# Nanobody substitutions against cytochrome c

The target was cytochrome c from Alcaligenaceae.

Target sequence: MKFAFAFAGLSLLVSSAAWANDAQLQRGKELFVSKAVPACAVCHTLKDAGSQGAIGPNLDELKPSADRIMKVLKDGMGAMPSFANSLSQEDMEAVTAYVVKSTGQ

Starting nanobody (numbered sequentially, not by an antibody scheme): QVQLVETGGGLVQAGGSLRLSCATSGFTSSIIAMGWYRQAPGKERELVASINIGGGTNYADSVKGRFTISRDNAKNTISLEMNSLKPDDTAVYYCNIISRGPRLQQNWGQGTQVTVSS

Structure prediction before any mutation:
Amino acid sequence: MKFAFAFAGLSLLVSSAAWANDAQLQRGKELFVSKAVPACAVCHTLKDAGSQGAIGPNLDELKPSADRIMKVLKDGMGAMPSFANSLSQEDMEAVTAYVVKSTGQ
Amino acid sequence: QVQLVETGGGLVQAGGSLRLSCATSGFTSSIIAMGWYRQAPGKERELVASINIGGGTNYADSVKGRFTISRDNAKNTISLEMNSLKPDDTAVYYCNIISRGPRLQQNWGQGTQVTVSS
Repeated sequence: MKFAFAFAGLSLLVSSAAWANDAQLQRGKELFVSKAVPACAVCHTLKDAGSQGAIGPNLDELKPSADRIMKVLKDGMGAMPSFANSLSQEDMEAVTAYVVKSTGQ
Repeated sequence: QVQLVETGGGLVQAGGSLRLSCATSGFTSSIIAMGWYRQAPGKERELVASINIGGGTNYADSVKGRFTISRDNAKNTISLEMNSLKPDDTAVYYCNIISRGPRLQQNWGQGTQVTVSS
């Protein structure tokens, strides 16, 4: 009886964390490749996404921080538009998490 | 007077093929990327394929290996070859052009319906 409670508790925590992280990264990839408008892949190279956009920075080379990505998504920068009116906060966070993970940050 | 005119949509059986074309005219800014987006009823618009001015292409995972985007600069057209079509490919397909400005500018066609029957 005592050992069953410890294993059950640990399993629940791991399962919950894994599901949230996987769902966020999956959404971030979908947004990057196709669901953002314009899609990030049109302008940016990112190997994990299979994208070959060269209009904006190659993200595998730039390796931007999460804070940098969020700021640029919210405000825009140079030719890159703001996504604040087309992506929710949650979606901007999902794209950010995906780019950070994919670039090994 | 920017114009994007899509052609080539229609009804096709699953496993069939279609070729979409987009004729472009009236741009005064440099065109830097072109692409196809699609939207099915009740779903988000999604990029299907894009091609940039340097020739780099991008495809949605769901169409990789089945769809091919190409560009004919002499005719100011972009095309989407769609092979091995599935019912899930049913959507309105929109041509999109991105052009240079202080911020990137987008222009859209009116859309062409693609319907894939099972």

None of these binders was made or assayed; all structures and binding effects are predictions.

## The CDR loops

Trial 1 set Ala33Leu/Leu104Arg against the starting design, the first reference, and predicted binding favored the reference by far. Binder Ala33 had grazed target Val42 and Ile55, while Leu104 had packed on target Ala79 and shared a backbone hydrogen bond with it. The variant had no reliable pose, so the contacts could not explain the loss.

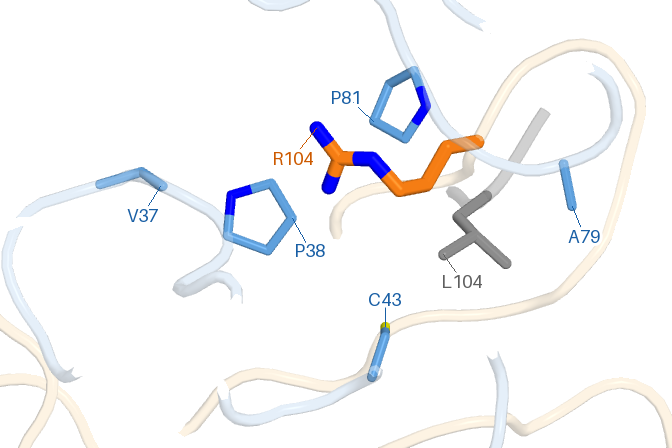
Leu104Arg, laid onto the earlier pose near target Ala79 and Pro81, with the old side chain gray, the new one orange and target residues blue. The close-ups each come from a single predicted structure, whose polar contacts are dashed; the discussion ignores those that don't recur across predictions.

Against the reference, Leu104Ile/Gln105Arg (trial 2) likely won on binding, and it became the new reference. Ile104 kept both contacts with target Ala79 and added packing on Pro81, so its branched shape may have suited this nonpolar loop. Neither Gln105 nor Arg105 touched the target steadily, but their influence was not tested separately.

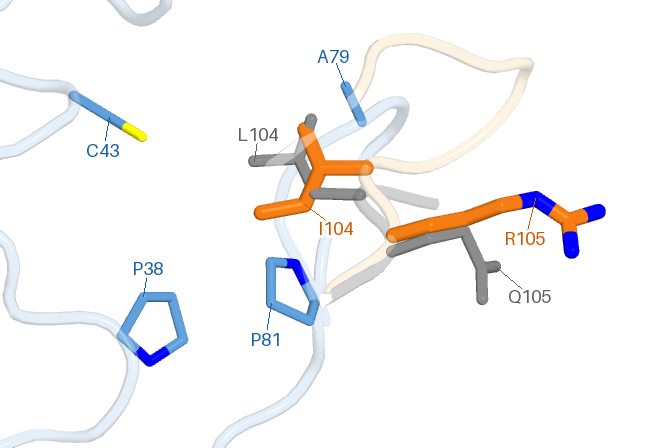
Leu104Ile/Gln105Arg near target Ala79 and Pro81.

Relative to the reference, Ala33Met/Asn58Lys (trial 3) seemed to strongly disfavor complex formation. Met33 packed on target Val42, while Lys58 still lay against target Ala41 but lacked Asn58's hydrogen bond to its backbone. Binder Glu44 also lost a salt bridge to target Lys35, suggesting that the longer side chains disturbed the framework's fit.

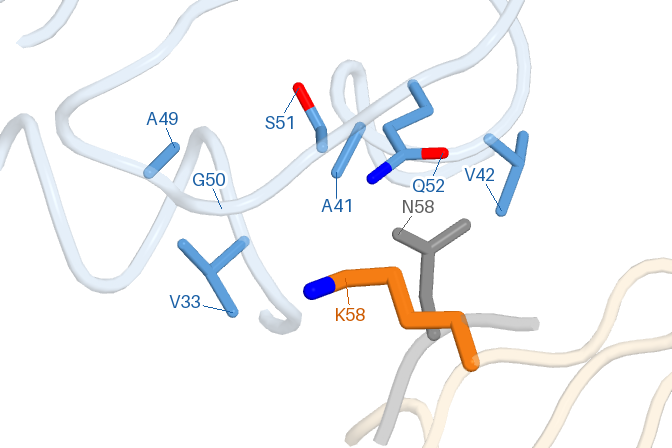
Asn58Lys near target Ala41 and Val42.

The Ser50Lys/Arg103Ile variant (trial 4) lost heavily to the reference on predicted affinity. Ile103 packed on target Ala79 and Pro81, a loop Arg103 had only brushed. Lys50 pressed on target Val42, which Ser50 had scarcely reached, and binder Leu47 lost its contact there. A long, charged side chain probably fitted poorly beside that valine.

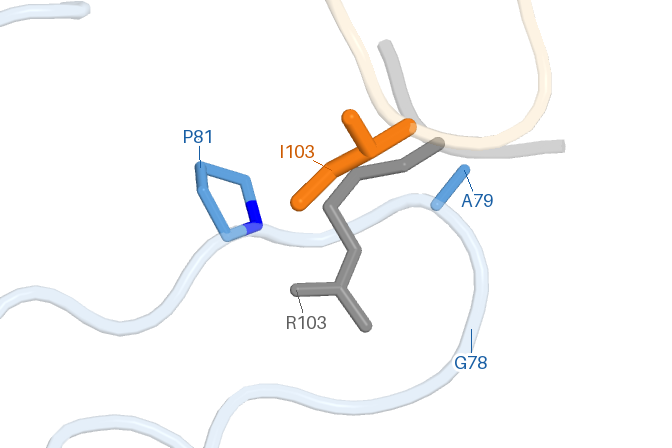
Arg103Ile near target Gly78, Ala79 and Pro81.

## CDR2 and the target's Ala41–Gln52 surface

As a result of Gly56Arg/Asn58Phe (trial 5), predicted affinity increased, and both substitutions entered the reference. Gly56 had made no steady contact, whereas Arg56 packed on target Gln52 and hydrogen-bonded to it. Phe58 gave up the hydrogen bond to target Ala41 but covered Val33, Ala41, Gly50 and Ser51. A flat ring plausibly suited these small residues, though either substitution could have driven the gain.

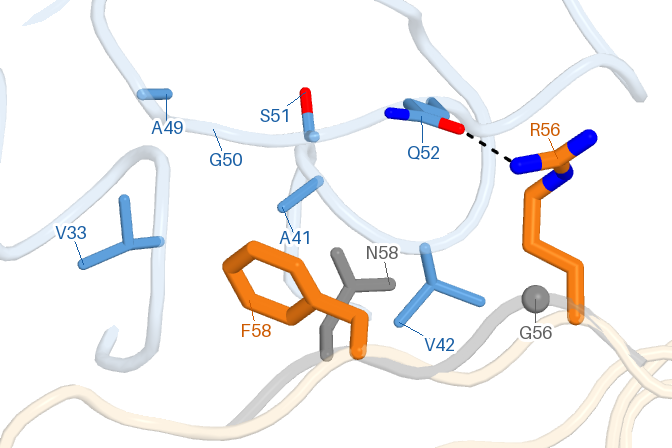
Gly56Arg/Asn58Phe near target Val33, Ala41, Gly50, Ser51 and Gln52.

In trial 6, Ser50Ile/Arg56Leu versus the reference, the predicted binding advantage lay heavily with the reference. Leu56 still packed on target Gln52, but its hydrocarbon side chain could not keep the hydrogen bond. Ile50 packed on target Val42 and Leu47 again lost that contact, hinting at crowding even without a charge.

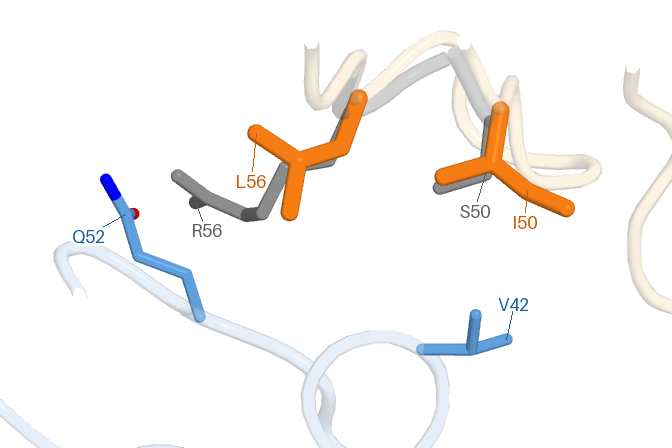
Ser50Ile/Arg56Leu near target Val42 and Gln52.

Against the reference, Ser50Leu/Phe58Gln (trial 7) likely lost on binding by a wide margin. Gln58 traded the ring's broad packing for a hydrogen bond to the backbone of target Gln52. Leu50 met target Val42, and Leu47 once more lost its hold there. Both changes may have been costly.

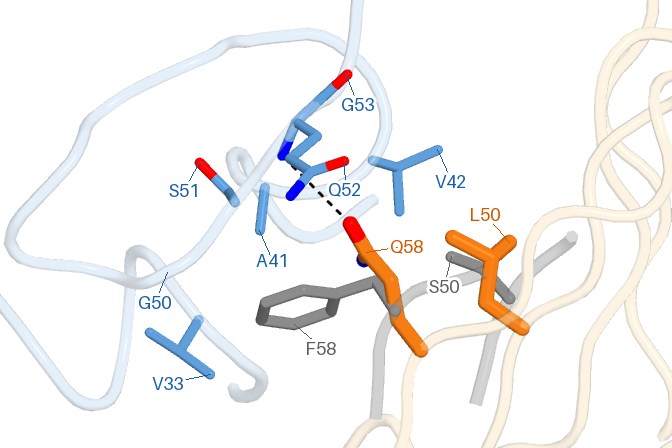
Ser50Leu/Phe58Gln near target Ala41, Val42 and Gln52.

## CDR3 at the Gly76–Pro81 loop, alongside CDR1 and CDR2

Relative to the reference, Pro102His/Arg103Lys (trial 8) seemed to leave complex formation about unaffected, and it was not kept. In this reference, Arg103 packed on target Gly76 and hydrogen-bonded to the backbone of Gly78 and Met80. Lys103 only skimmed the loop, and His102 lost Pro102's faint contact with it. The arginine's bonds therefore appeared dispensable.

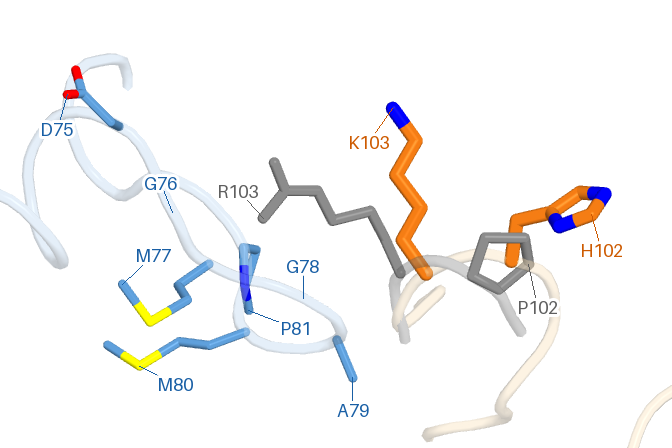
Pro102His/Arg103Lys near target Gly76, Gly78, Ala79 and Met80.

The Ser50Phe/Ile104Leu variant (trial 9) fell far behind the reference on predicted affinity. Returning to Leu104 preserved the contacts with target Ala79 but dropped Pro81. Phe50 packed on target Ala41 and Val42, while binder Glu46 came off target Ser34. Leu47 stayed on Val42 this time, so its displacement could not explain every loss involving position 50. Bulk there remained the common suspect.

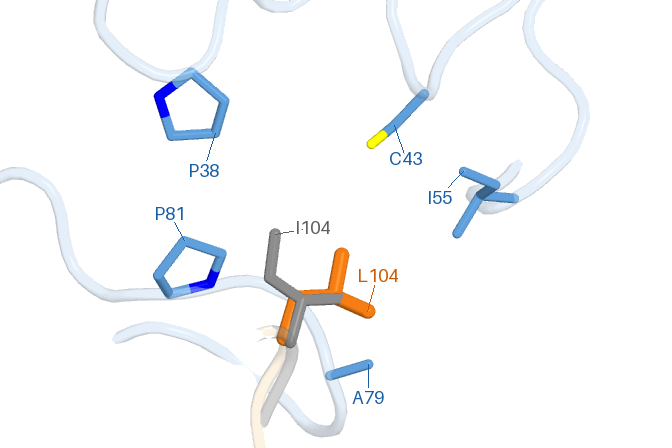
Ile104Leu near target Ala79 and Pro81.

With Phe58Trp/Arg103Lys (trial 10), predicted affinity decreased sharply. Of the target residues Phe58 had covered, Trp58 held only Val33, and binder Glu46 and Leu47 lost packing on target Ser34 and Val42. Lys103 hydrogen-bonded to the backbone of target Gly78 and packed on Ala79. Since that lysine had been tolerated in trial 8, an oversized ring was the likelier cause.

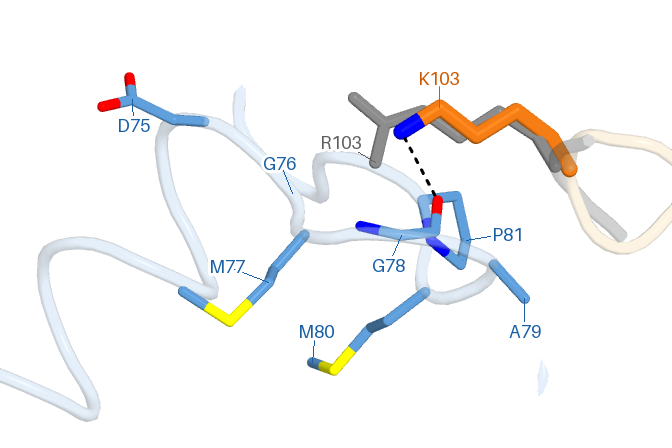
Arg103Lys near target Gly78 and Ala79.

Phe58Tyr/Arg103Gln versus the reference (trial 11) was roughly a tie in predicted binding, and the reference stayed. Tyr58 kept the packing on target Ala41, Gly50 and Ser51, lost Val33, and gained a hydrogen bond to the backbone of Ala49. Gln103 exchanged the arginine's contacts for packing on target Pro81. A single aromatic ring seemed to fit at 58 with or without a hydroxyl.

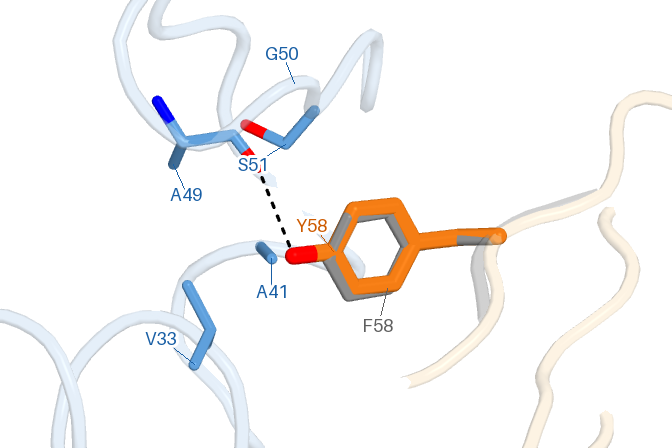
Phe58Tyr near target Ala41, Ala49, Gly50 and Ser51.

Against the reference, Pro102Lys/Arg103Ile (trial 12) likely tied on binding and was set aside. Lys102, like the proline, only brushed target Gly78 and Ala79, and Ile103 replaced the arginine's hydrogen bonds with packing on Ala79. This tolerance of Ile103 pointed to Lys50 as the likelier problem in trial 4.

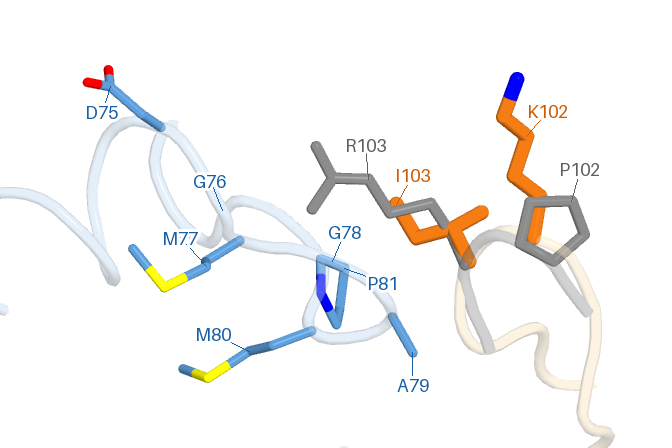
Pro102Lys/Arg103Ile near target Gly78, Ala79 and Met80.

Relative to the reference, Ile32Gln/Phe58Thr (trial 13) seemed to disfavor complex formation. Gln32 packed on target Ile55 as the isoleucine had, but the short Thr58 hardly reached target Ala41, Ser51 and Gln52. New packing elsewhere, on target Val37 and Val42, apparently did not compensate.

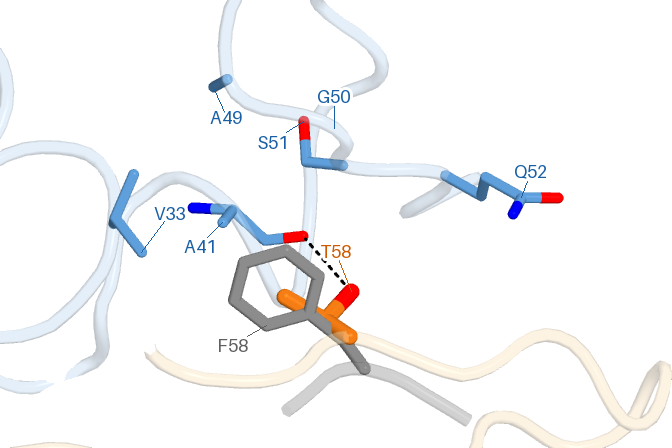
Phe58Thr near target Ala41, Ser51 and Gln52.

The Phe58Thr/Arg103Gln variant (trial 14) lost to the reference on predicted affinity. Thr58 merely grazed target Ala41, and Gln103 lay loosely along target Gly78 to Pro81. Gln103 had been tolerated beside Tyr58, so the missing ring best explained the decline.

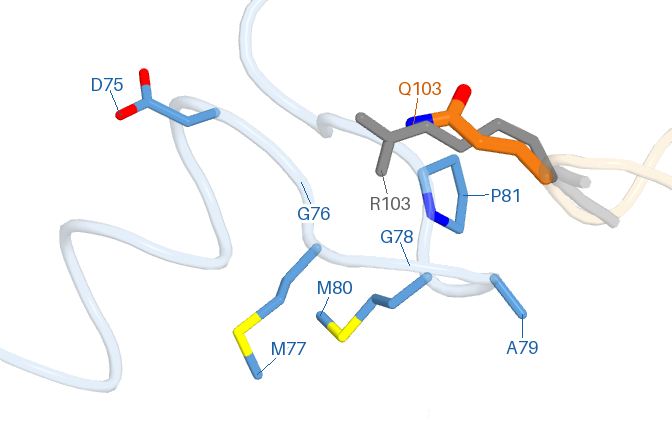
Arg103Gln near target Gly78, Ala79, Met80 and Pro81.

## CDR3 around the target's Pro38 and Ala79

After Pro102Ile/Ile104Tyr (trial 15), predicted affinity held about level, and the reference was unchanged. Ile102 stayed at the fringe of the interface. Tyr104 kept the backbone hydrogen bond and packing with target Ala79 while swapping Pro81 for Ile55, suggesting room for a larger, mostly nonpolar side chain.

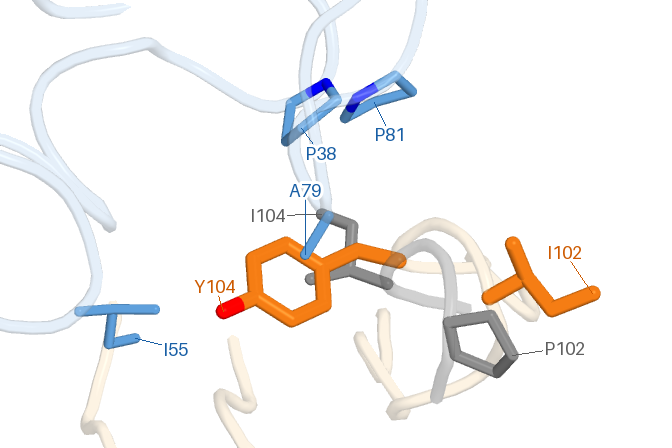
Pro102Ile/Ile104Tyr near target Ile55, Ala79 and Pro81.

In trial 16, Ile98Leu/Pro102Gly versus the reference, the predicted binding advantage went to the variant, which became the reference. Ile98 had only skimmed target Pro38 and Val42, whereas Leu98 packed on Pro38. Binder Gln106 gained target Val37, although Ile104 lost Pro81. Gly102 remained peripheral. Leucine may have matched the nonpolar proline ring better, or glycine may have let CDR3 relax; the trial did not separate the two.

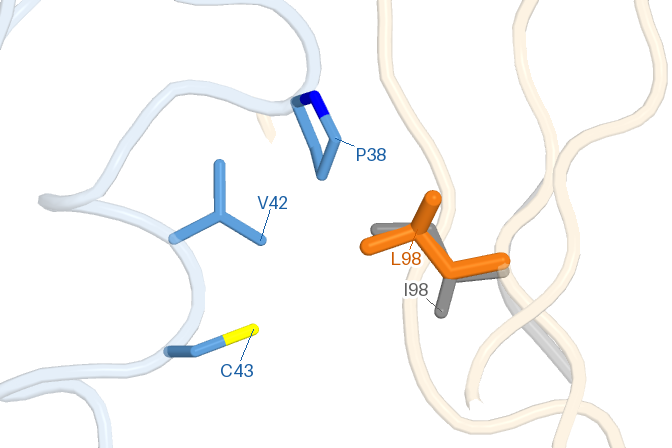
Ile98Leu near target Pro38 and Val42.

Against the reference, Phe58Asn/Ile104Pro (trial 17) likely lost heavily on binding. Asn58 scarcely touched target Ala41. Pro104 packed on target Pro38 and Pro81 but lost the backbone hydrogen bond to Ala79, plausibly because proline has no amide hydrogen to donate. The pose shifted, and binder Tyr37 and Arg56 lost their hydrogen bonds to target Ala39 and Gln52.

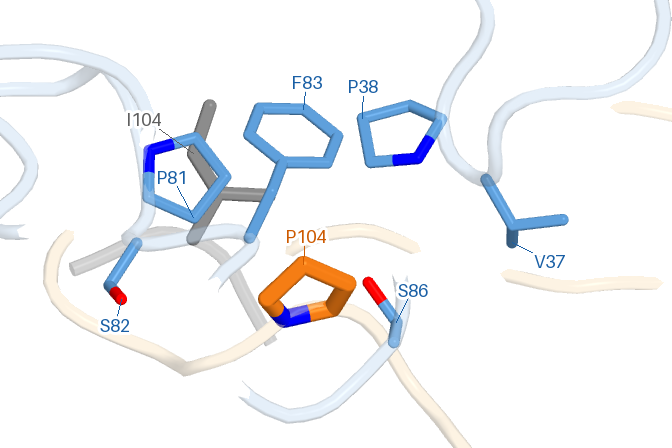
Ile104Pro, with the old binder laid onto the new pose, near target Pro38 and Pro81.

## The whole interface

The best design was that of trial 16, carrying Gly56Arg/Asn58Phe/Ile98Leu/Pro102Gly/Leu104Ile/Gln105Arg. It was predicted to bind far better than the start, with a confidently modelled interface.

Final sequence: QVQLVETGGGLVQAGGSLRLSCATSGFTSSIIAMGWYRQAPGKERELVASINIGGRTFYADSVKGRFTISRDNAKNTISLEMNSLKPDDTAVYYCNILSRGGRIRQNWGQGTQVTVSS

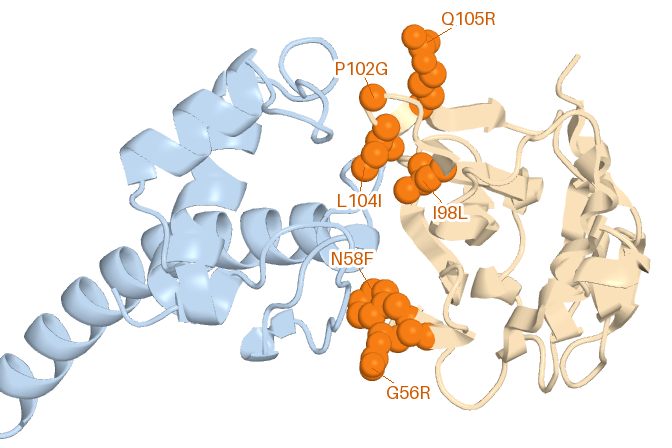
The final complex, with the target pale blue, the binder pale orange and side chains that differ from the start as orange spheres.

The predictions favored a single aromatic ring, Phe or Tyr, at binder position 58, over target Ala41, Gly50 and Ser51. Beside it they favored Arg56, able to hydrogen-bond to target Gln52. In CDR3 they favored Leu98 on target Pro38, and Ile or Tyr at 104 with its backbone bonded to target Ala79. Positions 102 and 103 accepted varied chemistry.

The rest of the modelled interface came from unchanged residues. Binder Leu47 packed on target Ser34, Ala39 and Val42, Tyr37 hydrogen-bonded to target Ala39, and Glu44 formed a salt bridge with target Arg27. Binder Ile32 rested on target Ile55, and Gln106 and Trp108 on target Val37.

The predictions favored keeping binder Ser50 and Ala33 small, since every variant that enlarged either fared far worse, even when it added packing on target Val42. They also disfavored Trp or nonaromatic residues at 58, Leu at 56, and Pro or Arg at 104. Because all substitutions were made in pairs, these preferences remain inferences.